Biochemist: The target is a NUDIX domain-containing protein from a Bacteroidota bacterium.

Target sequence: MTMQSTLTQQQIRPIALCIFRKGASILVAEGYDPYKQEAYYRPPGGSMAFGEYSWETVRREIREELGEEIKNLTFLGPAEYVFQHEGEAGHEIVFIFEGELANKKAYQAETLEGSGAASGSFRAVWKPIADFRRKKARLYPEGLLDYLA

Starting minibinder: MKSEEELLKEIRERFLEVFKEKKELDEDSLQRFQQELFFDIMALYAAPELGADPDDLEAIALLPPSKRAEFMKKVHAVWMEAVEEWVKEKKQ

Folding the sequences together gives this model.
Amino acid sequence: MTMQSTLTQQQIRPIALCIFRKGASILVAEGYDPYKQEAYYRPPGGSMAFGEYSWETVRREIREELGEEIKNLTFLGPAEYVFQHEGEAGHEIVFIFEGELANKKAYQAETLEGSGAASGSFRAVWKPIADFRRKKARLYPEGLLDYLA
Amino acid sequence: MKSEEELLKEIRERFLEVFKEKKELDEDSLQRFQQELFFDIMALYAAPELGADPDDLEAIALLPPSKRAEFMKKVHAVWMEAVEEWVKEKKQ
């Protein structure tokens, strides 16, 4: 096999994300799945850049996307997710953190405005964990709910 | 036999031992050590919870993610206490 075998289009995506809690709610970015025609939710974070440790990724993403700083950042463990989504295979290695937003005013708002380089503006919301347990709302990655008591 | 409190004390002592020679402790060092020692920390925690030998690597696989997350937050709190104590000793 040639260079094509080393340049596969399916990639393992190294991700770092952070759980922020407000009572029984967590902060999640709202997305839309056009194939399922429904909303989905993910904790804020993103892809690790080359040369970046996962805690640096989380701090950078929160600063860039939400304009916020993190206090008491705690590593909760690595996780790996292999999944099928919209007919395509996905493979993520996820470094899961929990932390606190340094700006207390972020906890008073129901939504936070965010922006991403690839996604443009988006909305982050405080969403009850129970909504995900009752399957009223879809949380990604799917196994993340096992980390939430 | 060991209580959670005794395990957390043991983890705190390991952190302080590693940092004896350091001139500075920072949050990046905490993050690095937590990730580097993650499985060791989980093995110490999992053995009492599962009734298993702490050298039994399979015990980590049986520990529920929510229990891992809960314990790691307690480890972080113990680390912050140790950092505060270390800073006080350096000022003397």

Structural biologist: All structures and binding outcomes here are computed predictions, untested by experiment.

Biochemist: What does E27F/F38L/A69W do to the binder?

Structural biologist: E27 forms a salt bridge with target R59, F38 rests on target F75, G77 and P78, and A69 touches target L76. The variant is predicted to impair binding severely, with no reliable pose. Tryptophan may not fit where alanine sat, though the other mutations could also be responsible.

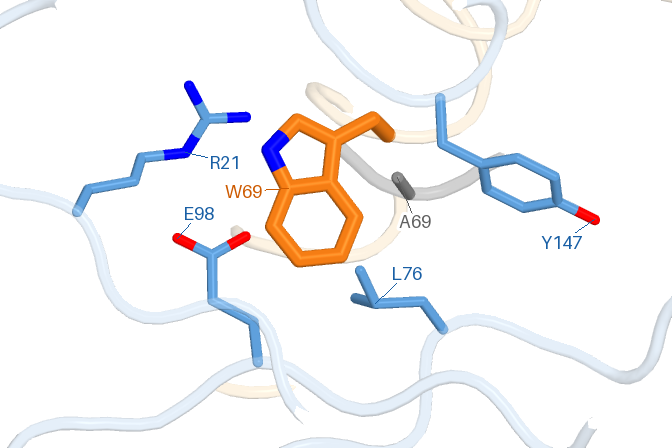
A69W, overlaid on the earlier pose near target R21, L76, E98 and Y147, with the old side chain gray, the new one orange and target residues blue. The close-ups each come from a single predicted structure, whose polar contacts are dashed; the description keeps to bonds found in a majority of the models.

Biochemist: And K73D alone?

Structural biologist: Binder K73 pairs with target E98, close to target R21. Aspartate is predicted to impair binding, and placement becomes uncertain. It probably turns attraction to E98 into repulsion.

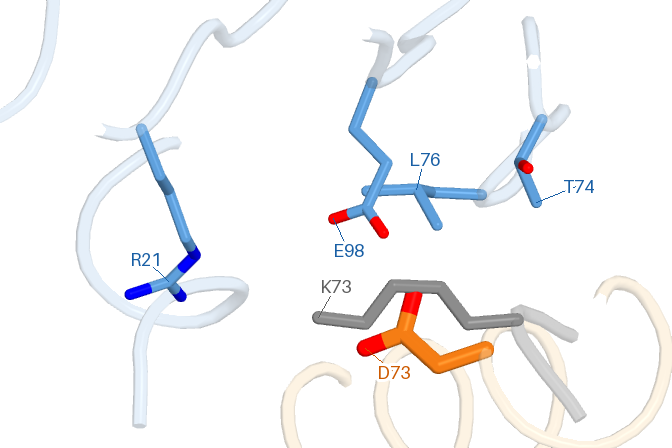
K73D beside target R21, T74, L76 and E98.

Biochemist: How about Q34Y/P65R/M72V?

Structural biologist: Q34 grazes target T74 and F75, P65 lies against target D146 and Y147, and M72 meets target L76. Predicted binding is badly impaired, and no dependable pose emerges. Losing the nonpolar packing of proline or methionine could matter, but the causes are entangled.

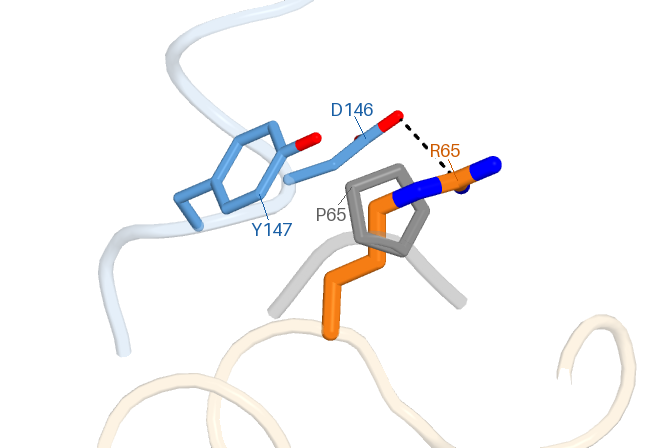
P65R near target D146 and Y147.

Biochemist: What happens with E27K/F38Y?

Structural biologist: These replace the glutamate paired with target R59 and the ring covering target F75, G77 and P78. The pair is predicted to improve binding and becomes the reference. Y38 keeps the aromatic packing, while K27 puts like charges together. Binder Q34 gains packing and a backbone hydrogen bond at target F75, and binder R32 loses its bond to target Y53. The new contacts may outweigh the losses, but neither mutation can be credited alone.

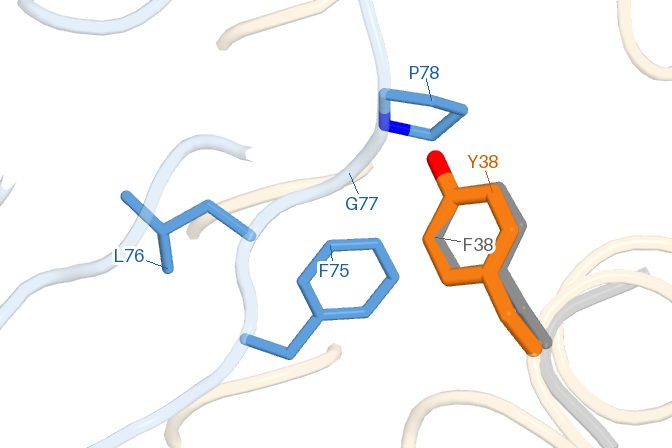
F38Y against target F75, L76, G77 and P78.

Biochemist: From there, Y38F/A69L/H76D?

Structural biologist: Y38 covers the target's F75 to P78 stretch, A69 touches target L76, and binder H76 lies on target N72 and T74. This is predicted to impair binding sharply, leaving no trustworthy pose. Phenylalanine was accommodated in the starting design, so I suspect leucine's bulk or the loss of histidine's packing.

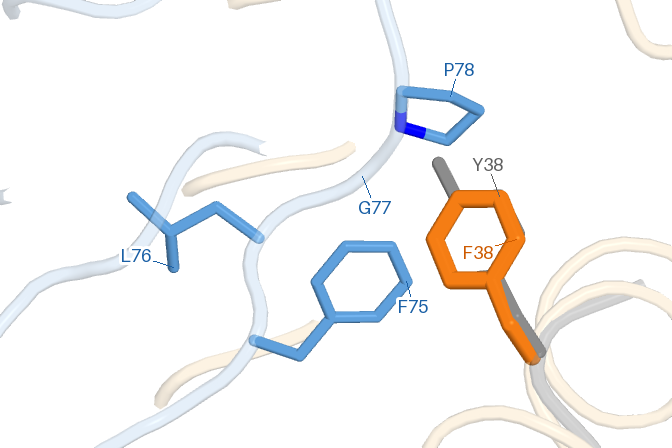
Y38F beside target F75, L76, G77 and P78.

Biochemist: And F39M/A69K/K73R?

Structural biologist: F39 only brushes target P78. A69 and K73 both touch target L76, and K73 also pairs with target E98. A large impairment of binding is predicted, again without a credible pose. Arginine keeps the charge, so crowding at binder position 69 is a plausible cause, although that position is never changed alone.

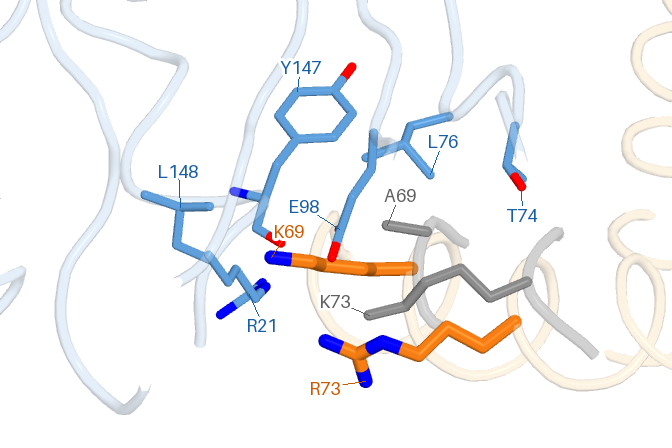
K73R and A69K, overlaid on the earlier pose near target R21, L76, E98 and Y147.

Biochemist: What about Q31V?

Structural biologist: Q31 leans on target W55 and L73 and hydrogen-bonds to the L73 backbone. Valine is predicted to improve binding, so this becomes the reference. V31 nestles among target W55, L73, T74, F75 and F97, and binder K27 and D28 settle against target R59. A compact nonpolar side chain apparently suits this largely hydrophobic pocket well enough to outweigh the lost hydrogen bond.

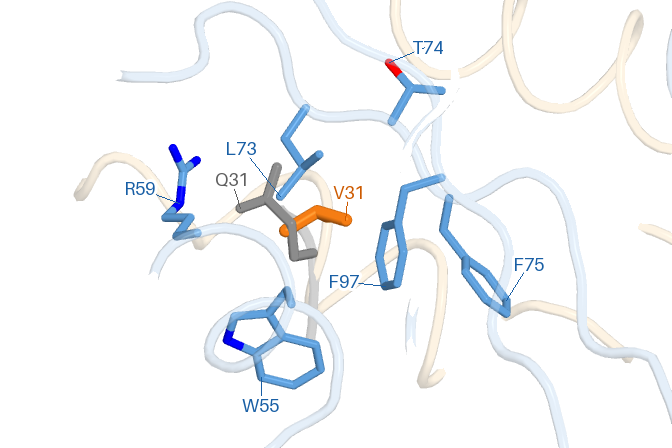
Q31V among target W55, L73, T74, F75 and F97.

Biochemist: What does K27E/S29L do?

Structural biologist: K27 packs against target R59 and bonds to it through the backbone, while S29 has no lasting target contact. Predicted binding is essentially unchanged, so the reference stays. E27 regains the salt bridge but gives up the packing and backbone bond, perhaps an even trade. L29 stays out of contact.

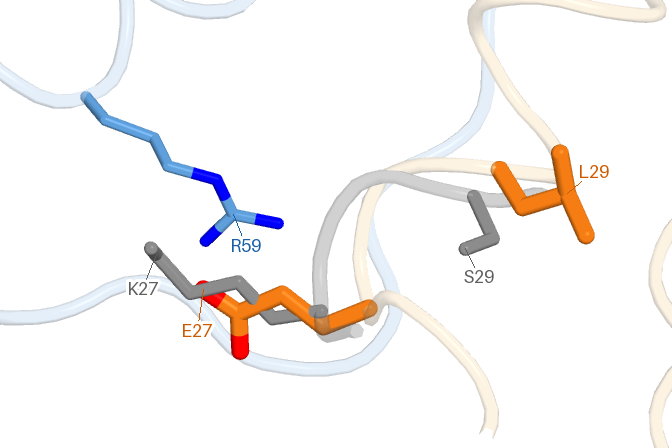
K27E and S29L, with target R59.

Biochemist: And P65W?

Structural biologist: The proline sits against target D146 and Y147. Tryptophan is predicted to impair binding greatly. It touches the same residues, but binder D28 loses its packing on target R59, and binder H76 its bond to the target L73 backbone. The large ring may shift the whole binder.

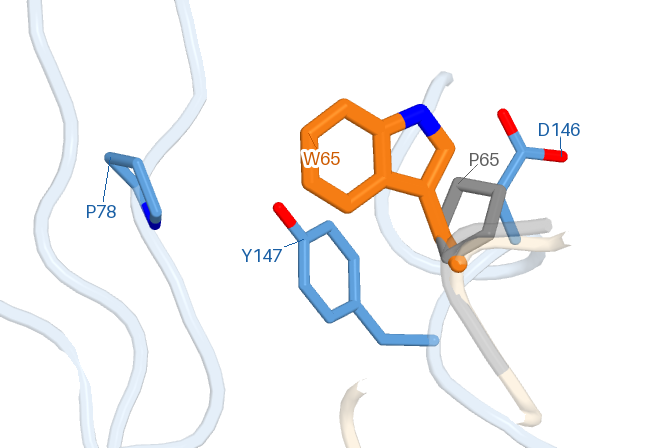
P65W near target P78, D146 and Y147.

Biochemist: How does M72L fare?

Structural biologist: Binder M72 touches target L76 in the starting model. Leucine is predicted to impair binding heavily, with no convincing pose. Both are hydrophobic, so shape probably matters: methionine is flexible and unbranched, unlike leucine or the valine in the earlier combination.

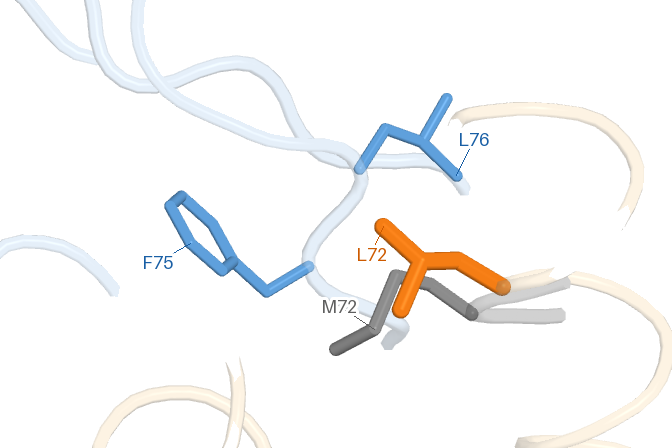
M72L beside target F75 and L76.

Biochemist: What about F19L/W79Q/K91G?

Structural biologist: None of these binder residues contacts the target steadily. Together the mutations are predicted to improve binding, giving a new reference. The replacements also stay off the target. Binder H76 gains a hydrogen bond to target T74, while some packing on target R59 and F75 goes. The contacts don't really explain the gain.

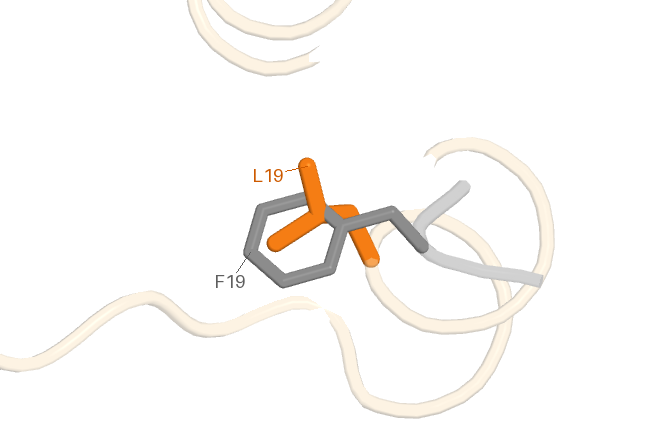
F19L, with no target residue close enough to show.

Biochemist: And Q34Y/S66N?

Structural biologist: Q34 touches target T74 and bonds to the target F75 backbone. S66 forms a backbone-to-backbone hydrogen bond with target D146. For this pair, predicted binding is strongly impaired. Both bonds survive, with Y34 adding packing on target F75 and N66 on target Y147 and A149. However, binder K27 leaves target R59 and binder V31 loses F75, so the added bulk may unseat other contacts.

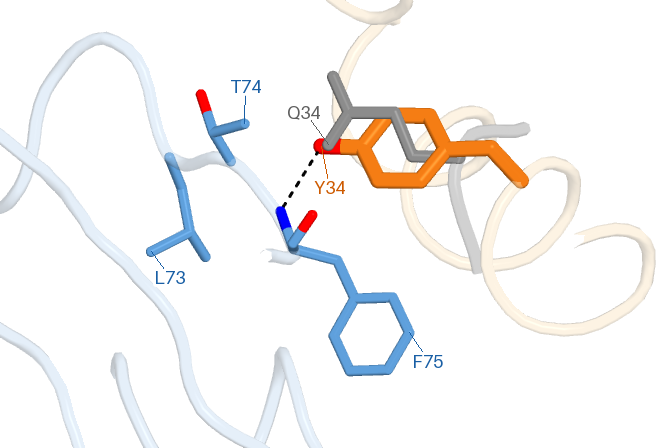
Q34Y beside target L73, T74 and F75.

Biochemist: What happens with K27E/V87A?

Structural biologist: K27 has its packing and backbone bond at target R59, and V87 is off the interface. The prediction is no appreciable change, and the reference stands. E27 makes the same contacts and A87 makes none, suggesting that charge matters little at binder position 27.

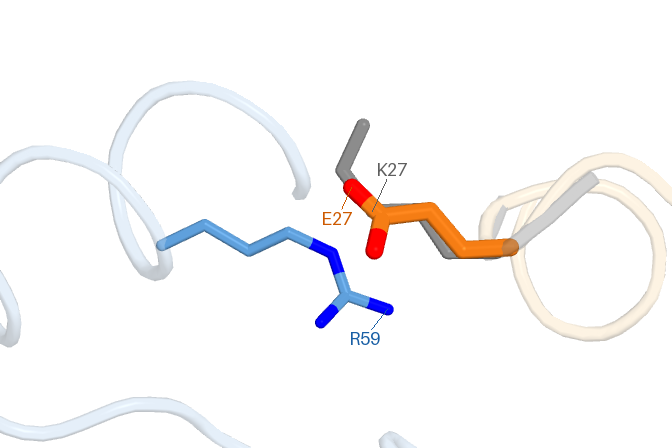
K27E next to target R59.

Biochemist: And K27R/Y38Q/S66I?

Structural biologist: K27 meets target R59, Y38 covers target F75, G77 and P78, and S66 bonds to the target D146 backbone. These are predicted to impair binding drastically. R27 gains a salt bridge to target E69 but approaches the like charges of target R59 and R63. I66 keeps its bond and reaches target L148 and A149. Q38 bonds to the target L76 backbone but abandons G77 and P78. Losing the ring over that flat patch is a likely contributor.

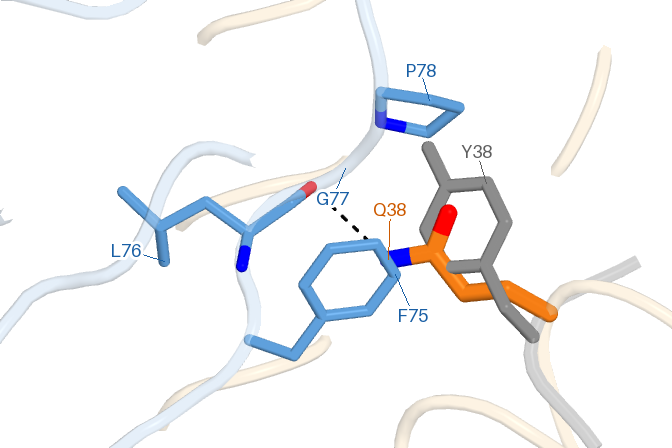
Y38Q against target F75, L76, G77 and P78.

Biochemist: How about F39Y/S66G?

Structural biologist: F39 skims target P78, and S66 has that backbone bond to target D146. Predicted binding holds level, so neither mutation is kept. Y39 remains peripheral and G66 retains the bond, which evidently needs no side chain.

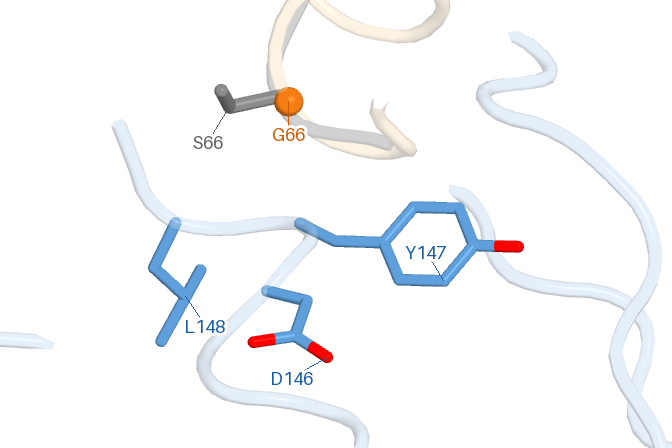
S66G near target D146, Y147 and L148.

Biochemist: What does K73Q do?

Structural biologist: The lysine forms a salt bridge with target E98, near the like charge of target R21. Glutamine leaves predicted binding about the same and isn't carried forward. It hydrogen-bonds to E98 and packs against target T74 and L76. A neutral hydrogen-bond donor seems sufficient here, whereas the short, acidic aspartate was not.

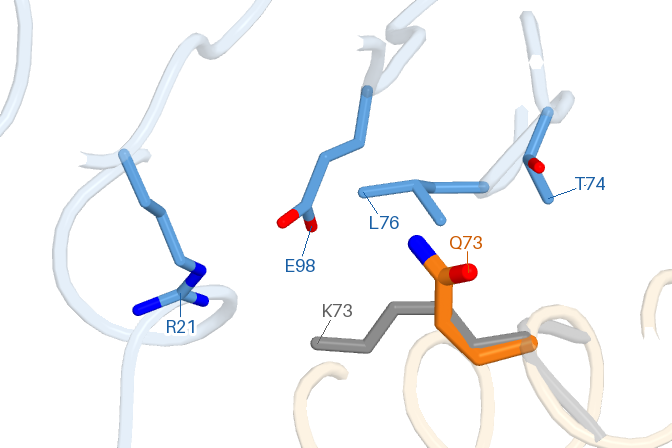
K73Q among target R21, T74, L76 and E98.

Biochemist: And S29L/E70K/V87A?

Structural biologist: None has a persistent target contact in the reference. Little change in binding is predicted, and the reference stays. K70 reaches target A149 and binder K73 adds packing on target E98, while L29 and A87 remain clear. These added contacts seem to contribute little.

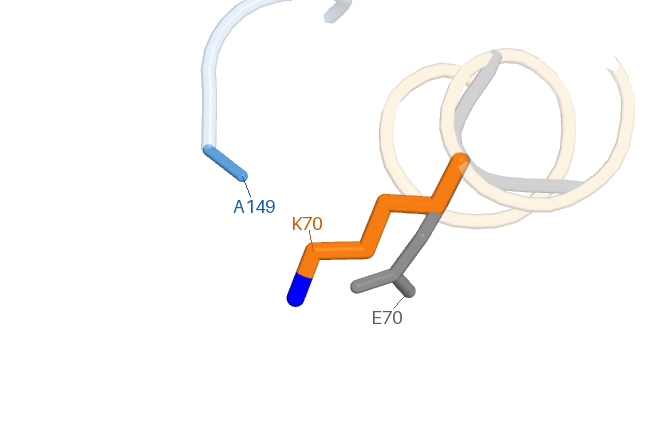
E70K near target A149.

Biochemist: What about V31Q/Q34R/Y38F?

Structural biologist: V31 fills the pocket beside target W55, Q34 bonds to the target F75 backbone, and Y38 covers target F75, G77 and P78. The combination is predicted to impair binding substantially. F38 keeps its packing, but Q31 packs only against W55, and both Q31 and R34 bond to the target L73 backbone. Binder K27 and D28 lose their hold on target R59. Given valine's earlier benefit, vacating the pocket probably accounts for part of the loss.

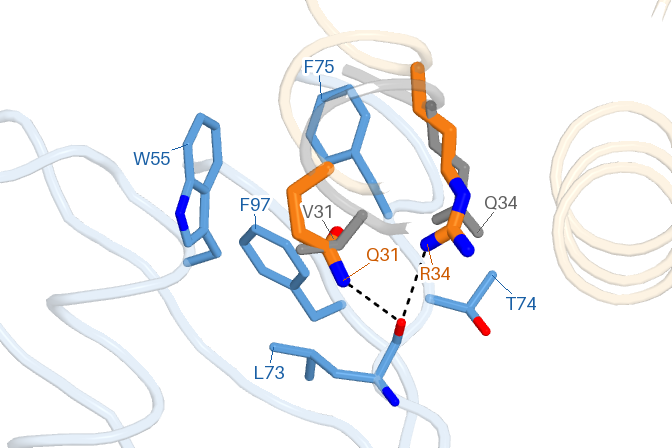
V31Q and Q34R near target W55, L73, T74, F75 and F97.

Biochemist: Which design comes out best overall?

Structural biologist: The one carrying F19L/E27K/Q31V/F38Y/W79Q/K91G. It is predicted to bind far better than the start, with a confidently modelled interface.

Final sequence: MKSEEELLKEIRERFLEVLKEKKELDKDSLVRFQQELYFDIMALYAAPELGADPDDLEAIALLPPSKRAEFMKKVHAVQMEAVEEWVKEKGQ

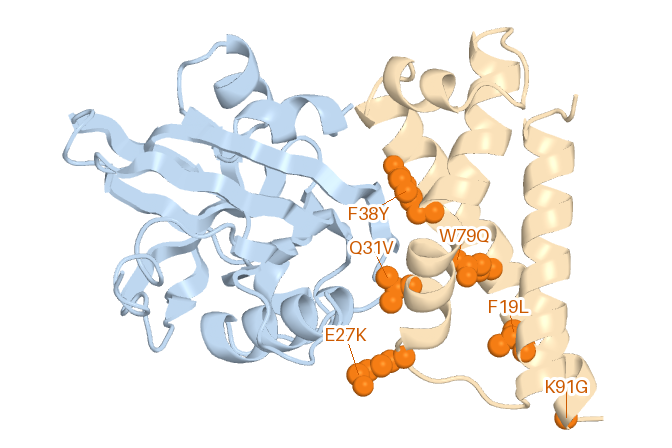
The final complex, with the target pale blue, the binder pale orange and side chains that differ from the start as orange spheres.

Biochemist: So what does this target want from a binder?

Structural biologist: The predictions favor nonpolar packing on its W55 helix and the strand around F75. On the binder's second helix, that means a compact hydrophobe such as valine at 31 and an aromatic ring at 38, tyrosine in the best design. Binder Q34 and Q35 supply hydrogen bonds to the target F75 backbone and target S54, while binder D28 pairs with target R59.

On the binder's fourth helix, they favor keeping P65 against target D146 and Y147, serine or glycine at 66, M72, and H76 against target N72 and T74. Position 73 suits lysine or glutamine facing target E98. Elsewhere, position 27 accepts lysine or glutamate.

They disfavor aspartate at 73, tryptophan at 65 and leucine at 72. Larger side chains at 34, 66 and 69 also look risky, although that evidence comes only from combined mutations.